# Reading a minibinder's interface with a DUF1795 protein

The target, a DUF1795 domain-containing protein from Alphaproteobacteria: MSLYQRPALVHPDFGGIECFGSYWQGTLVLNDFEKPFRLIVRAKQEGPSSEQATAMSTLVTSLASIRRAATAPMTELHRESELLPDPAGMSGDRIWSYLEPEQIEVSDARYYRNGNGSIAILLIFNSTQNMDFSPAIETTDGRFRQVLSGT

The starting design, a 79-residue minibinder: MSIKEIAKERIKESRKEVKEKLLEKKDELSDEELIELKYELMREYLKKFKKIIGDEQKELISDFKFEIRKVIFEVLDAN

Backbone model:
């Protein structure tokens, strides 16, 4: 007995996704992260926009640069929250060993009030040191913008 | 009742309450104030959820956060 028939597609940039009305849901694996992110894309039944696809493609291409830009702010955020098990031993990329992929959120063109149709993509992580703590990387049109302390 | 069933019911209640609180405030608050409200609601409801379910239930906690983020996502851009 079928429970439902939701619009579904395999998108070049978002993979297999299924429509839940005002958003599409799926999973996505990004380079250099061992676990998949859960994925939400704000879009109606016609599917993700070309702007959302372009932002995701840019993010994927730029991922190493984004991670590099996020490393110091992410480390400092954990330091400020007293979540570093070895504060004196922190080096470059070590912070990423305390972060697990959790969720990607892809906005539509209305996310930034005065943005020129810019797309936000949030890469949300779970901190292994505290499950209450979900820091995120915010990107705008696939480029690093800032680290957010909670989401 | 199993722990998974308890979690499912608590998630449903929490989604409803978060939705109601956001709808009351969304047209009154600036973007910055809404961001703070989102964080406050997540912290409040996650604390309540963990008190019932237990801190060791990592997958259920992850499910809870995902479901709360989805309702926030639905409400704040629903026009």
């Amino acid at each position: 007995m079928s429970l439902y028939q939701r619009p579904a597609l395999v998108h070049p940039d978002f993979g297999g996704i299924e429509c839940f009305g005002s958003y599409w849901q799926g999973t996505l694996v990004l380079n250099d992260f061992e676990k998949p992110f859960r994925l939400i894309v704000r879009a109606k039944q016609e599917g993700p926009s070309s702007e959302q696809a372009t932002a995701m493609s840019t993010l994927v291409t730029s991922l190493a640069s984004i991670r590099r830009a996020a490393t110091a702010p992410m480390t400092e955020l954990h330091r400020e929250s007293e979540l570093l098990p070895d504060p004196a031993g922190m080096s470059g990329d070590r912070i990423w060993s305390y972060l697990e992929p959790e969720q990607i959120e892809v906005s539509d063109a209305r996310y930034y009030r005065n943005g020129n149709g810019s797309i936000a993509i949030l890469l949300i992580f779970n901190s292994t040191q505290n499950m209450d703590f979900s820091p995120a990387i915010e990107t705008t049109d696939g480029r690093f913008r800032q680290v957010l302390s909670g989401t | 009742m199993s722990i998974k069933e308890i979690a499912k019911e608590r998630i449903k209640e929490s989604r409803k309450e978060v939705k109601e609180k956001l709808l009351e405030k969304k047209d009154e608050l600036s973007d910055e104030e809404l961001i703070e409200l989102k964080y406050e609601l997540m912290r409040e409801y996650l604390k309540k959820f963990k008190k019932i379910i237990g801190d060791e239930q990592k997958e259920l906690i992850s499910d809870f956060k995902f479901e709360i983020r989805k309702v926030i996502f639905e409400v704040l851009d629903a026009n």

The site is a stretch of target strands bordered by loops. The binder's third helix lies across it, setting F66 and F73 against the target's I40 and its neighbours, while K65 and R69 pair with the target's E102. The second helix reaches the target's D132 and its terminal G150 and T151.

Every structure and binding effect here comes from computation rather than measurement. Each mutant is compared with the baseline, the best design so far.

## L46H, D63E and F66R

Suppose someone swaps in L46H, D63E and F66R. Is that an upgrade for binding? No, it is a large predicted downgrade.

In the starting binder, L46 rests against the target's D132, D63 pairs with its R38, and F66 covers its Q25, R38, I40 and Q103. The mutant cannot be placed reliably. An arginine beside target R38 may be repelled, though the replacements cannot be judged separately.

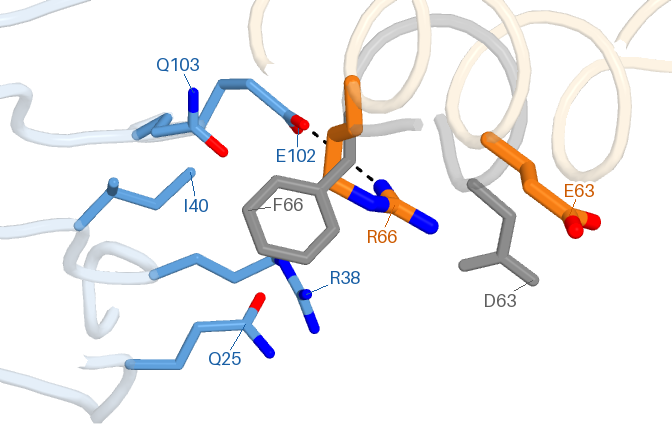
F66R and D63E near target Q25, R38, I40 and Q103, with old side chains in gray, new ones in orange and target residues in blue. Each close-up shows one of several predicted models, with close polar atoms joined by dashes; the description keeps to bonds found in a majority of the models.

## Y39I

Is the interaction with the target likely to be reinforced by Y39I? Yes, the prediction is that it is reinforced.

On the second helix, tyrosine touches the target's G150 and T151. Isoleucine keeps only G150, while binder F73 gains contact with target E105. Perhaps a smaller side chain lets the binder settle more comfortably. This mutant becomes the baseline.

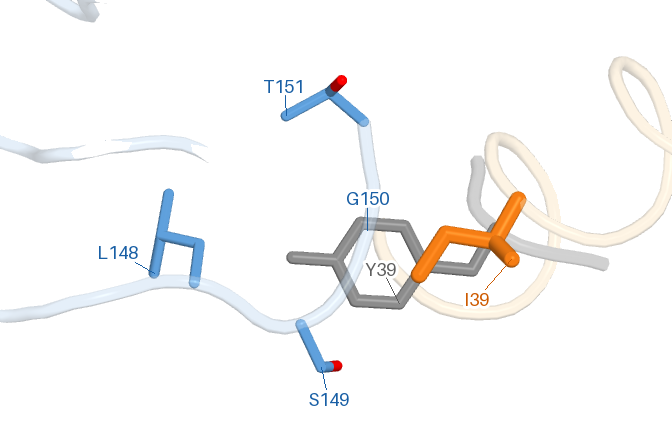
Y39I beside target L148, S149, G150 and T151.

## I35R, I39K and D77M

If you try I35R, I39K and D77M, what outcome do you anticipate? A large improvement in predicted binding.

Binder I35 has no lasting partner, whereas arginine lies against target Y111 and hydrogen-bonds to its backbone. Binder K39 bonds to the backbone of target G150 and touches T151. On the third helix, M77 trades the aspartate's contact with target R42 for S22 and K44.

Elsewhere, binder S30 and K38 gain hydrogen bonds to target R113 and the T151 backbone, respectively, while losses include binder D31's salt bridge to R113. Long, positive side chains plausibly suit the loops' exposed backbone oxygens, but the credit is shared. All three replacements enter the baseline.

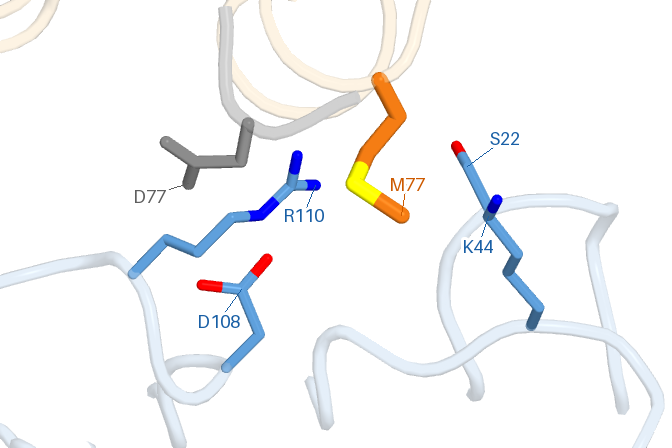
D77M near target S22 and K44, with the old binder laid onto the new pose.

## K16E, K39Y and D63E

Does combining K16E, K39Y and D63E favour binding or disfavour it? It strongly disfavours it, as modelled.

Binder position 16, on the first helix, has no stable partner either way. Y39 keeps the lysine's contacts with target G150 and T151, and E63 still pairs with target R38. However, binder S30 and R35 let go of target R113 and Y111, so the harm may be indirect.

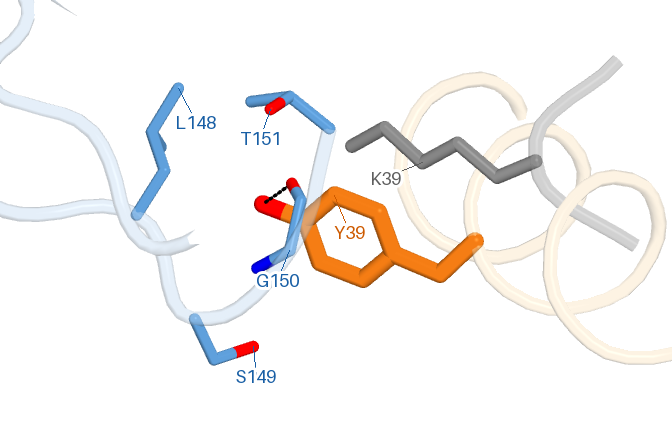
K39Y beside target G150 and T151.

## R35T, K65Y and R69H

Briefly: R35T, K65Y and R69H, and binding? They are predicted to impair it severely.

In the baseline, R35 holds target Y111, while K65 and R69 form salt bridges with target E102 amid hydrogen bonds to its polar neighbours. No dependable pose emerges for the mutant. Losing positive charge around that glutamate is a likely contributor.

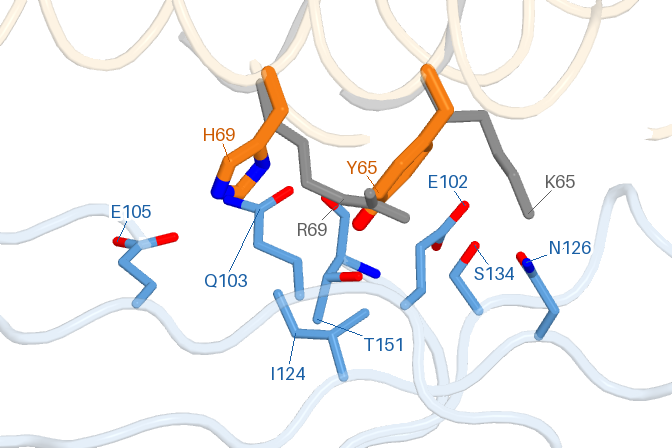
K65Y and R69H near target E102, Q103, N126 and S134, with the mutant laid onto the baseline's pose.

## K58W, D63E and R69E

Suppose we swap in K58W, D63E and R69E. Is that an upgrade? No, computed binding takes a steep downgrade.

The original third-helix residues meet target M131, R38 and E102, respectively. The mutant's placement is uncertain, but R69E would point an acid at the acidic E102, plausibly turning attraction into repulsion.

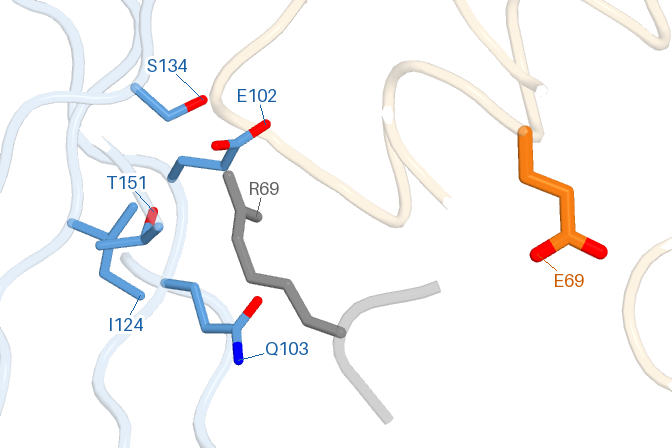
R69E near target E102, Q103 and S134, with the mutant laid onto the baseline's pose.

## S30T, S62A and F66N

Are S30T, S62A and F66N likely to reinforce the interaction? No, they are expected to undermine it badly.

In a binder loop, T30 loses the serine's hydrogen bond to target R113. Binder A62 lacks the hydroxyl that bonds to target R38 and E102. Of the patch that binder F66 covers, asparagine reaches only R38. Lost hydrogen bonds and thinner packing may both matter.

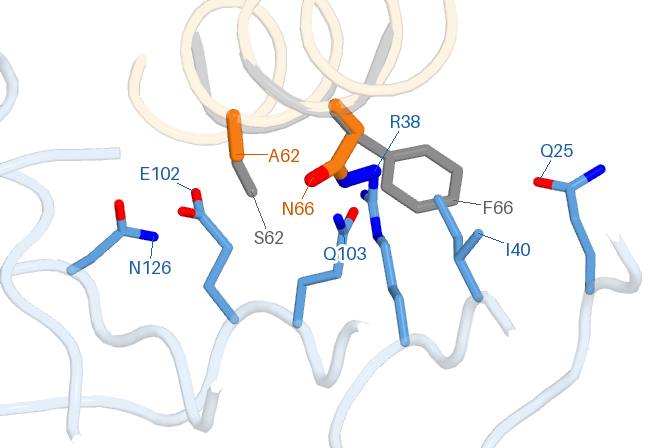
F66N and S62A among target Q25, R38, I40, E102 and Q103.

## S30D, I61N and F66P

What do you anticipate from S30D, I61N and F66P? A sharp decline in modelled binding.

These alter the binder's links to target R113, M131 and the I40 patch, and the mutant finds no convincing pose. Asparagine is a polar substitute for the isoleucine against M131, while proline removes an aromatic ring and may distort the third helix.

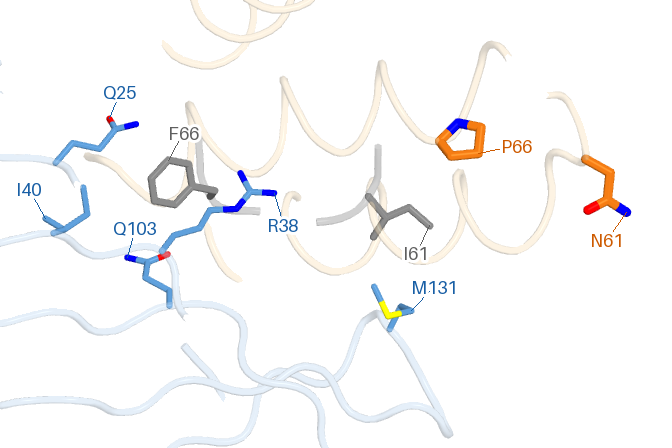
F66P and I61N near target I40 and M131, with the mutant laid onto the baseline's pose.

## I61V, K70Y and E74I

Do I61V, K70Y and E74I favour binding or disfavour it? They disfavour it heavily in the prediction.

On the baseline's third helix, I61 touches target M131, K70 lies along target Y23 and I40 and bonds to Q25, and E74 only grazes the surface. A rigid ring may fit poorly where lysine lies, but without a trustworthy pose the cause stays open.

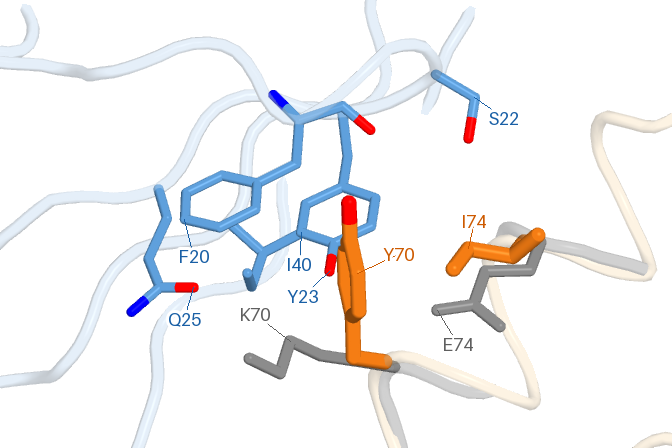
K70Y and E74I near target S22, Y23, Q25 and I40, with the mutant laid onto the baseline's pose.

## F73G

In a word or two, what does F73G do to predicted binding? Impairs it greatly.

The binder's phenylalanine nestles among target Y23, I40, R42 and E105, whereas glycine merely brushes S22 and R42. New contacts from binder R69 do not compensate. The ring probably buries important surface, and glycine may also loosen the helix.

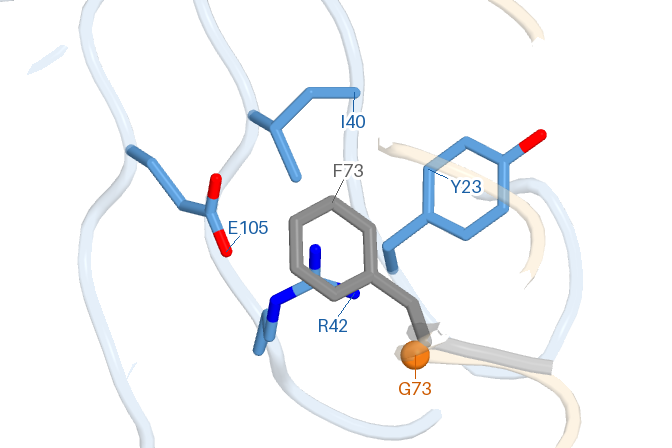
F73G among target Y23, I40, R42 and E105.

## E32W, K50H and F73M

Suppose the replacements are E32W, K50H and F73M. An upgrade? No, a predicted downgrade.

Binder E32 skims target R113, and tryptophan finds no steady partner. Binder H50 exchanges a salt bridge with target D132 for a hydrogen bond and packing. M73 keeps target I40, R42 and E105 but misses Y23, and binder S30 and E59 lose polar contacts. The loss is milder than with F73G, suggesting that methionine partly stands in for the ring.

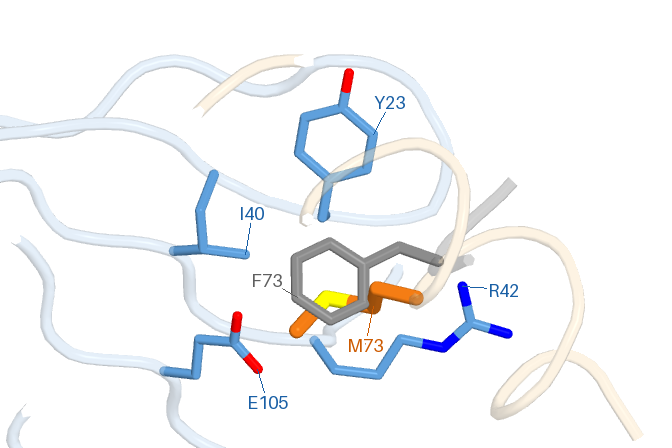
F73M among target Y23, I40, R42 and E105.

## R69L

Is R69L likely to reinforce the interaction? No, the computed interaction is seriously undermined.

The binder's arginine pairs with target E102, hydrogen-bonds to Q103, S134 and T151, and leans on I124. Leucine only rests against Q103. This polar hollow appears to need a long side chain with a positive, hydrogen-donating tip, which also fits the mutants carrying histidine or glutamate here.

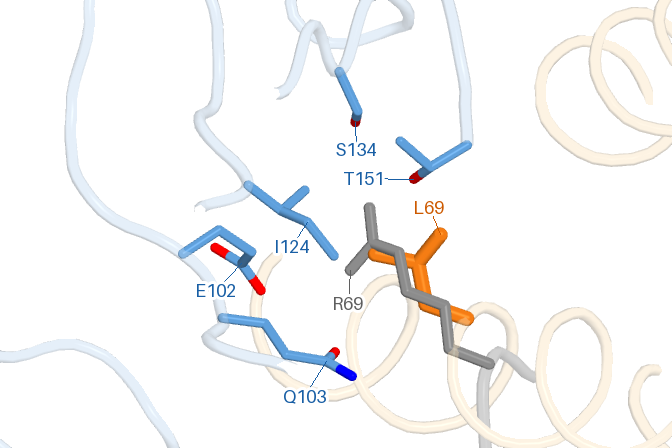
R69L among target E102, Q103, I124, S134 and T151.

## L76G

If you try L76G, what do you anticipate? Essentially no change in predicted binding.

Near the end of the third helix, leucine hardly reaches target R42, and glycine hardly reaches Y111. The binder shifts: its R35 moves from target Y111 to L148, and its L29 backbone takes over from S30 in bonding to target R113. The exchanges seem to balance, and the baseline keeps its leucine.

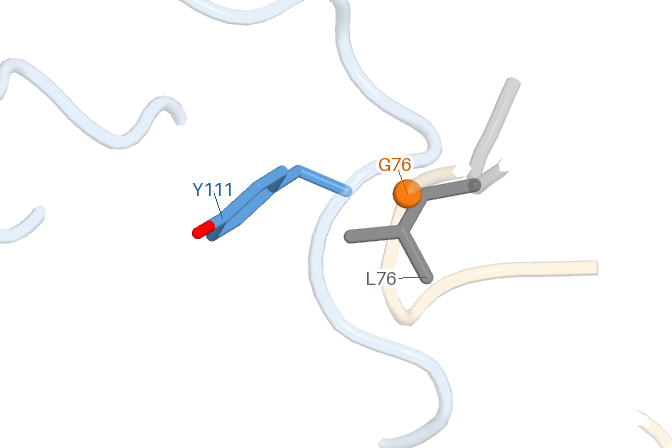
L76G near target Y111, with the old binder laid onto the new pose.

## K39Y

Does K39Y alone favour binding or disfavour it? It is computed to disfavour it strongly.

Both side chains touch target G150 and T151 and bond to the G150 backbone. Binder S30 and R35 lose target R113 and Y111, but L76G tolerates similar losses, so contacts do not fully explain this. Lysine's charge may suit the target's C-terminus, and a bulky ring may sit awkwardly, as Y39I also suggests. K39Y could therefore account for the earlier decline alongside K16E and D63E.

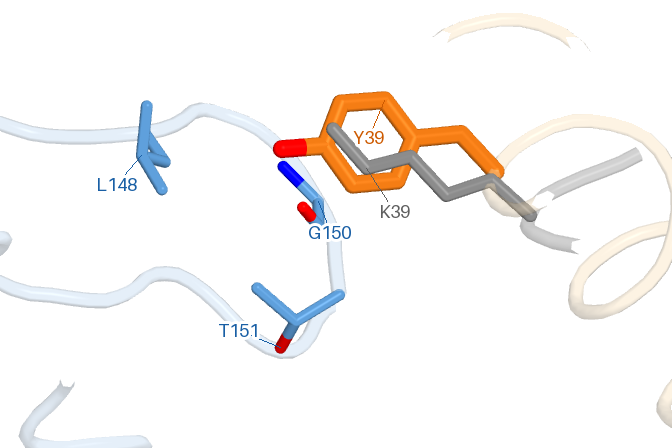
K39Y beside target L148, G150 and T151.

## K70L

Briefly: K70L and binding? It is expected to impair it greatly.

Leucine preserves the lysine's contact with target Y23 and I40 but cannot hydrogen-bond to Q25. Binder E59 also loses its salt bridge to target R38. Lysine seems to do double duty, packing with its carbon chain and bonding with its tip.

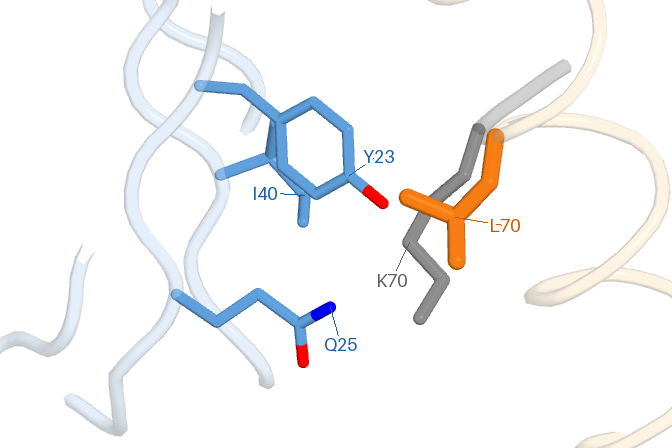
K70L beside target Y23, Q25 and I40.

## R35W, D63Y and F73L

Suppose someone swaps in R35W, D63Y and F73L. Is that an upgrade? No, it is a downgrade in modelled binding.

Binder W35 loses the arginine's hold on target Y111, Y63 touches target R38 without the former salt bridge, and L73 retains only target R42 of the ring's partners. Binder D31 regains its pairing with target R113, but the combined losses apparently weigh more.

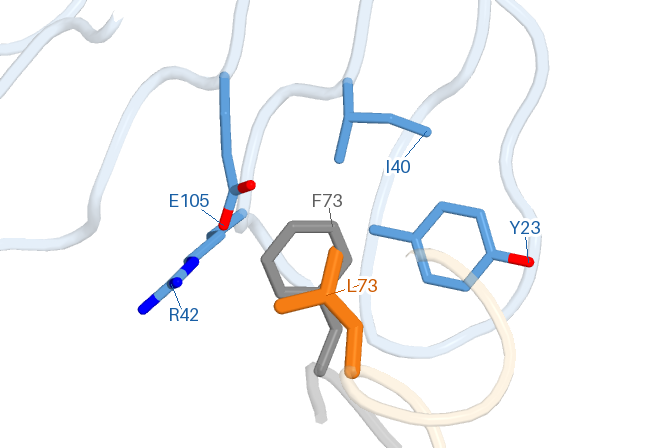
F73L among target Y23, I40, R42 and E105.

## What this target wants

The best design overall carries I35R, Y39K and D77M relative to the start, and is predicted to bind far better, with a confidently modelled interface.

Its sequence: MSIKEIAKERIKESRKEVKEKLLEKKDELSDEELRELKKELMREYLKKFKKIIGDEQKELISDFKFEIRKVIFEVLMAN

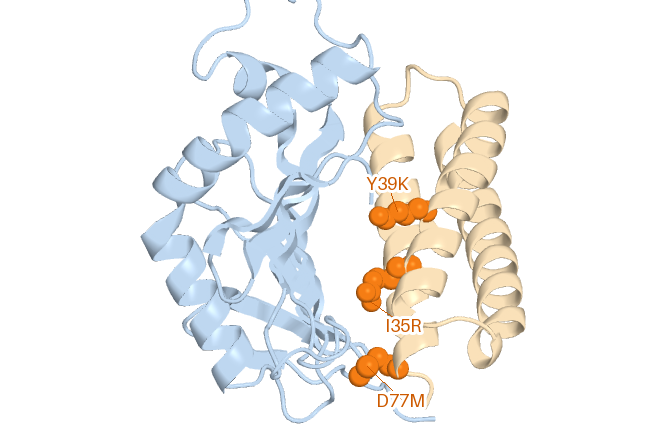
The whole final complex, with the target in pale blue, the binder in pale orange and the side chains that differ from the start as orange spheres.

On the binder's third helix, the predictions favour arginine at 69 for the polar hollow around target E102, lysine at 70 to reach target Q25, and phenylalanine at 73 over target Y23 and I40. Single replacements support each. Contacts and combined replacements argue less directly for keeping the binder's hydrophobic I61, hydrogen-bonding S62, acidic D63, positive K65 and aromatic F66.

On the second helix, they favour lysine over tyrosine at 39, facing the target's terminus. Binder R35 and M77 accompany that lysine well, though their separate shares are unknown.

They disfavour stripping the ring from binder position 73 and replacing the charged side chains at 69 or 70 with leucine. Mutants with a polar residue or proline at 66 also fare poorly. As modelled, this target wants aromatic cover over its I40 patch, with long, positive hydrogen-bond donors reaching the polar side chains and loop backbone around it.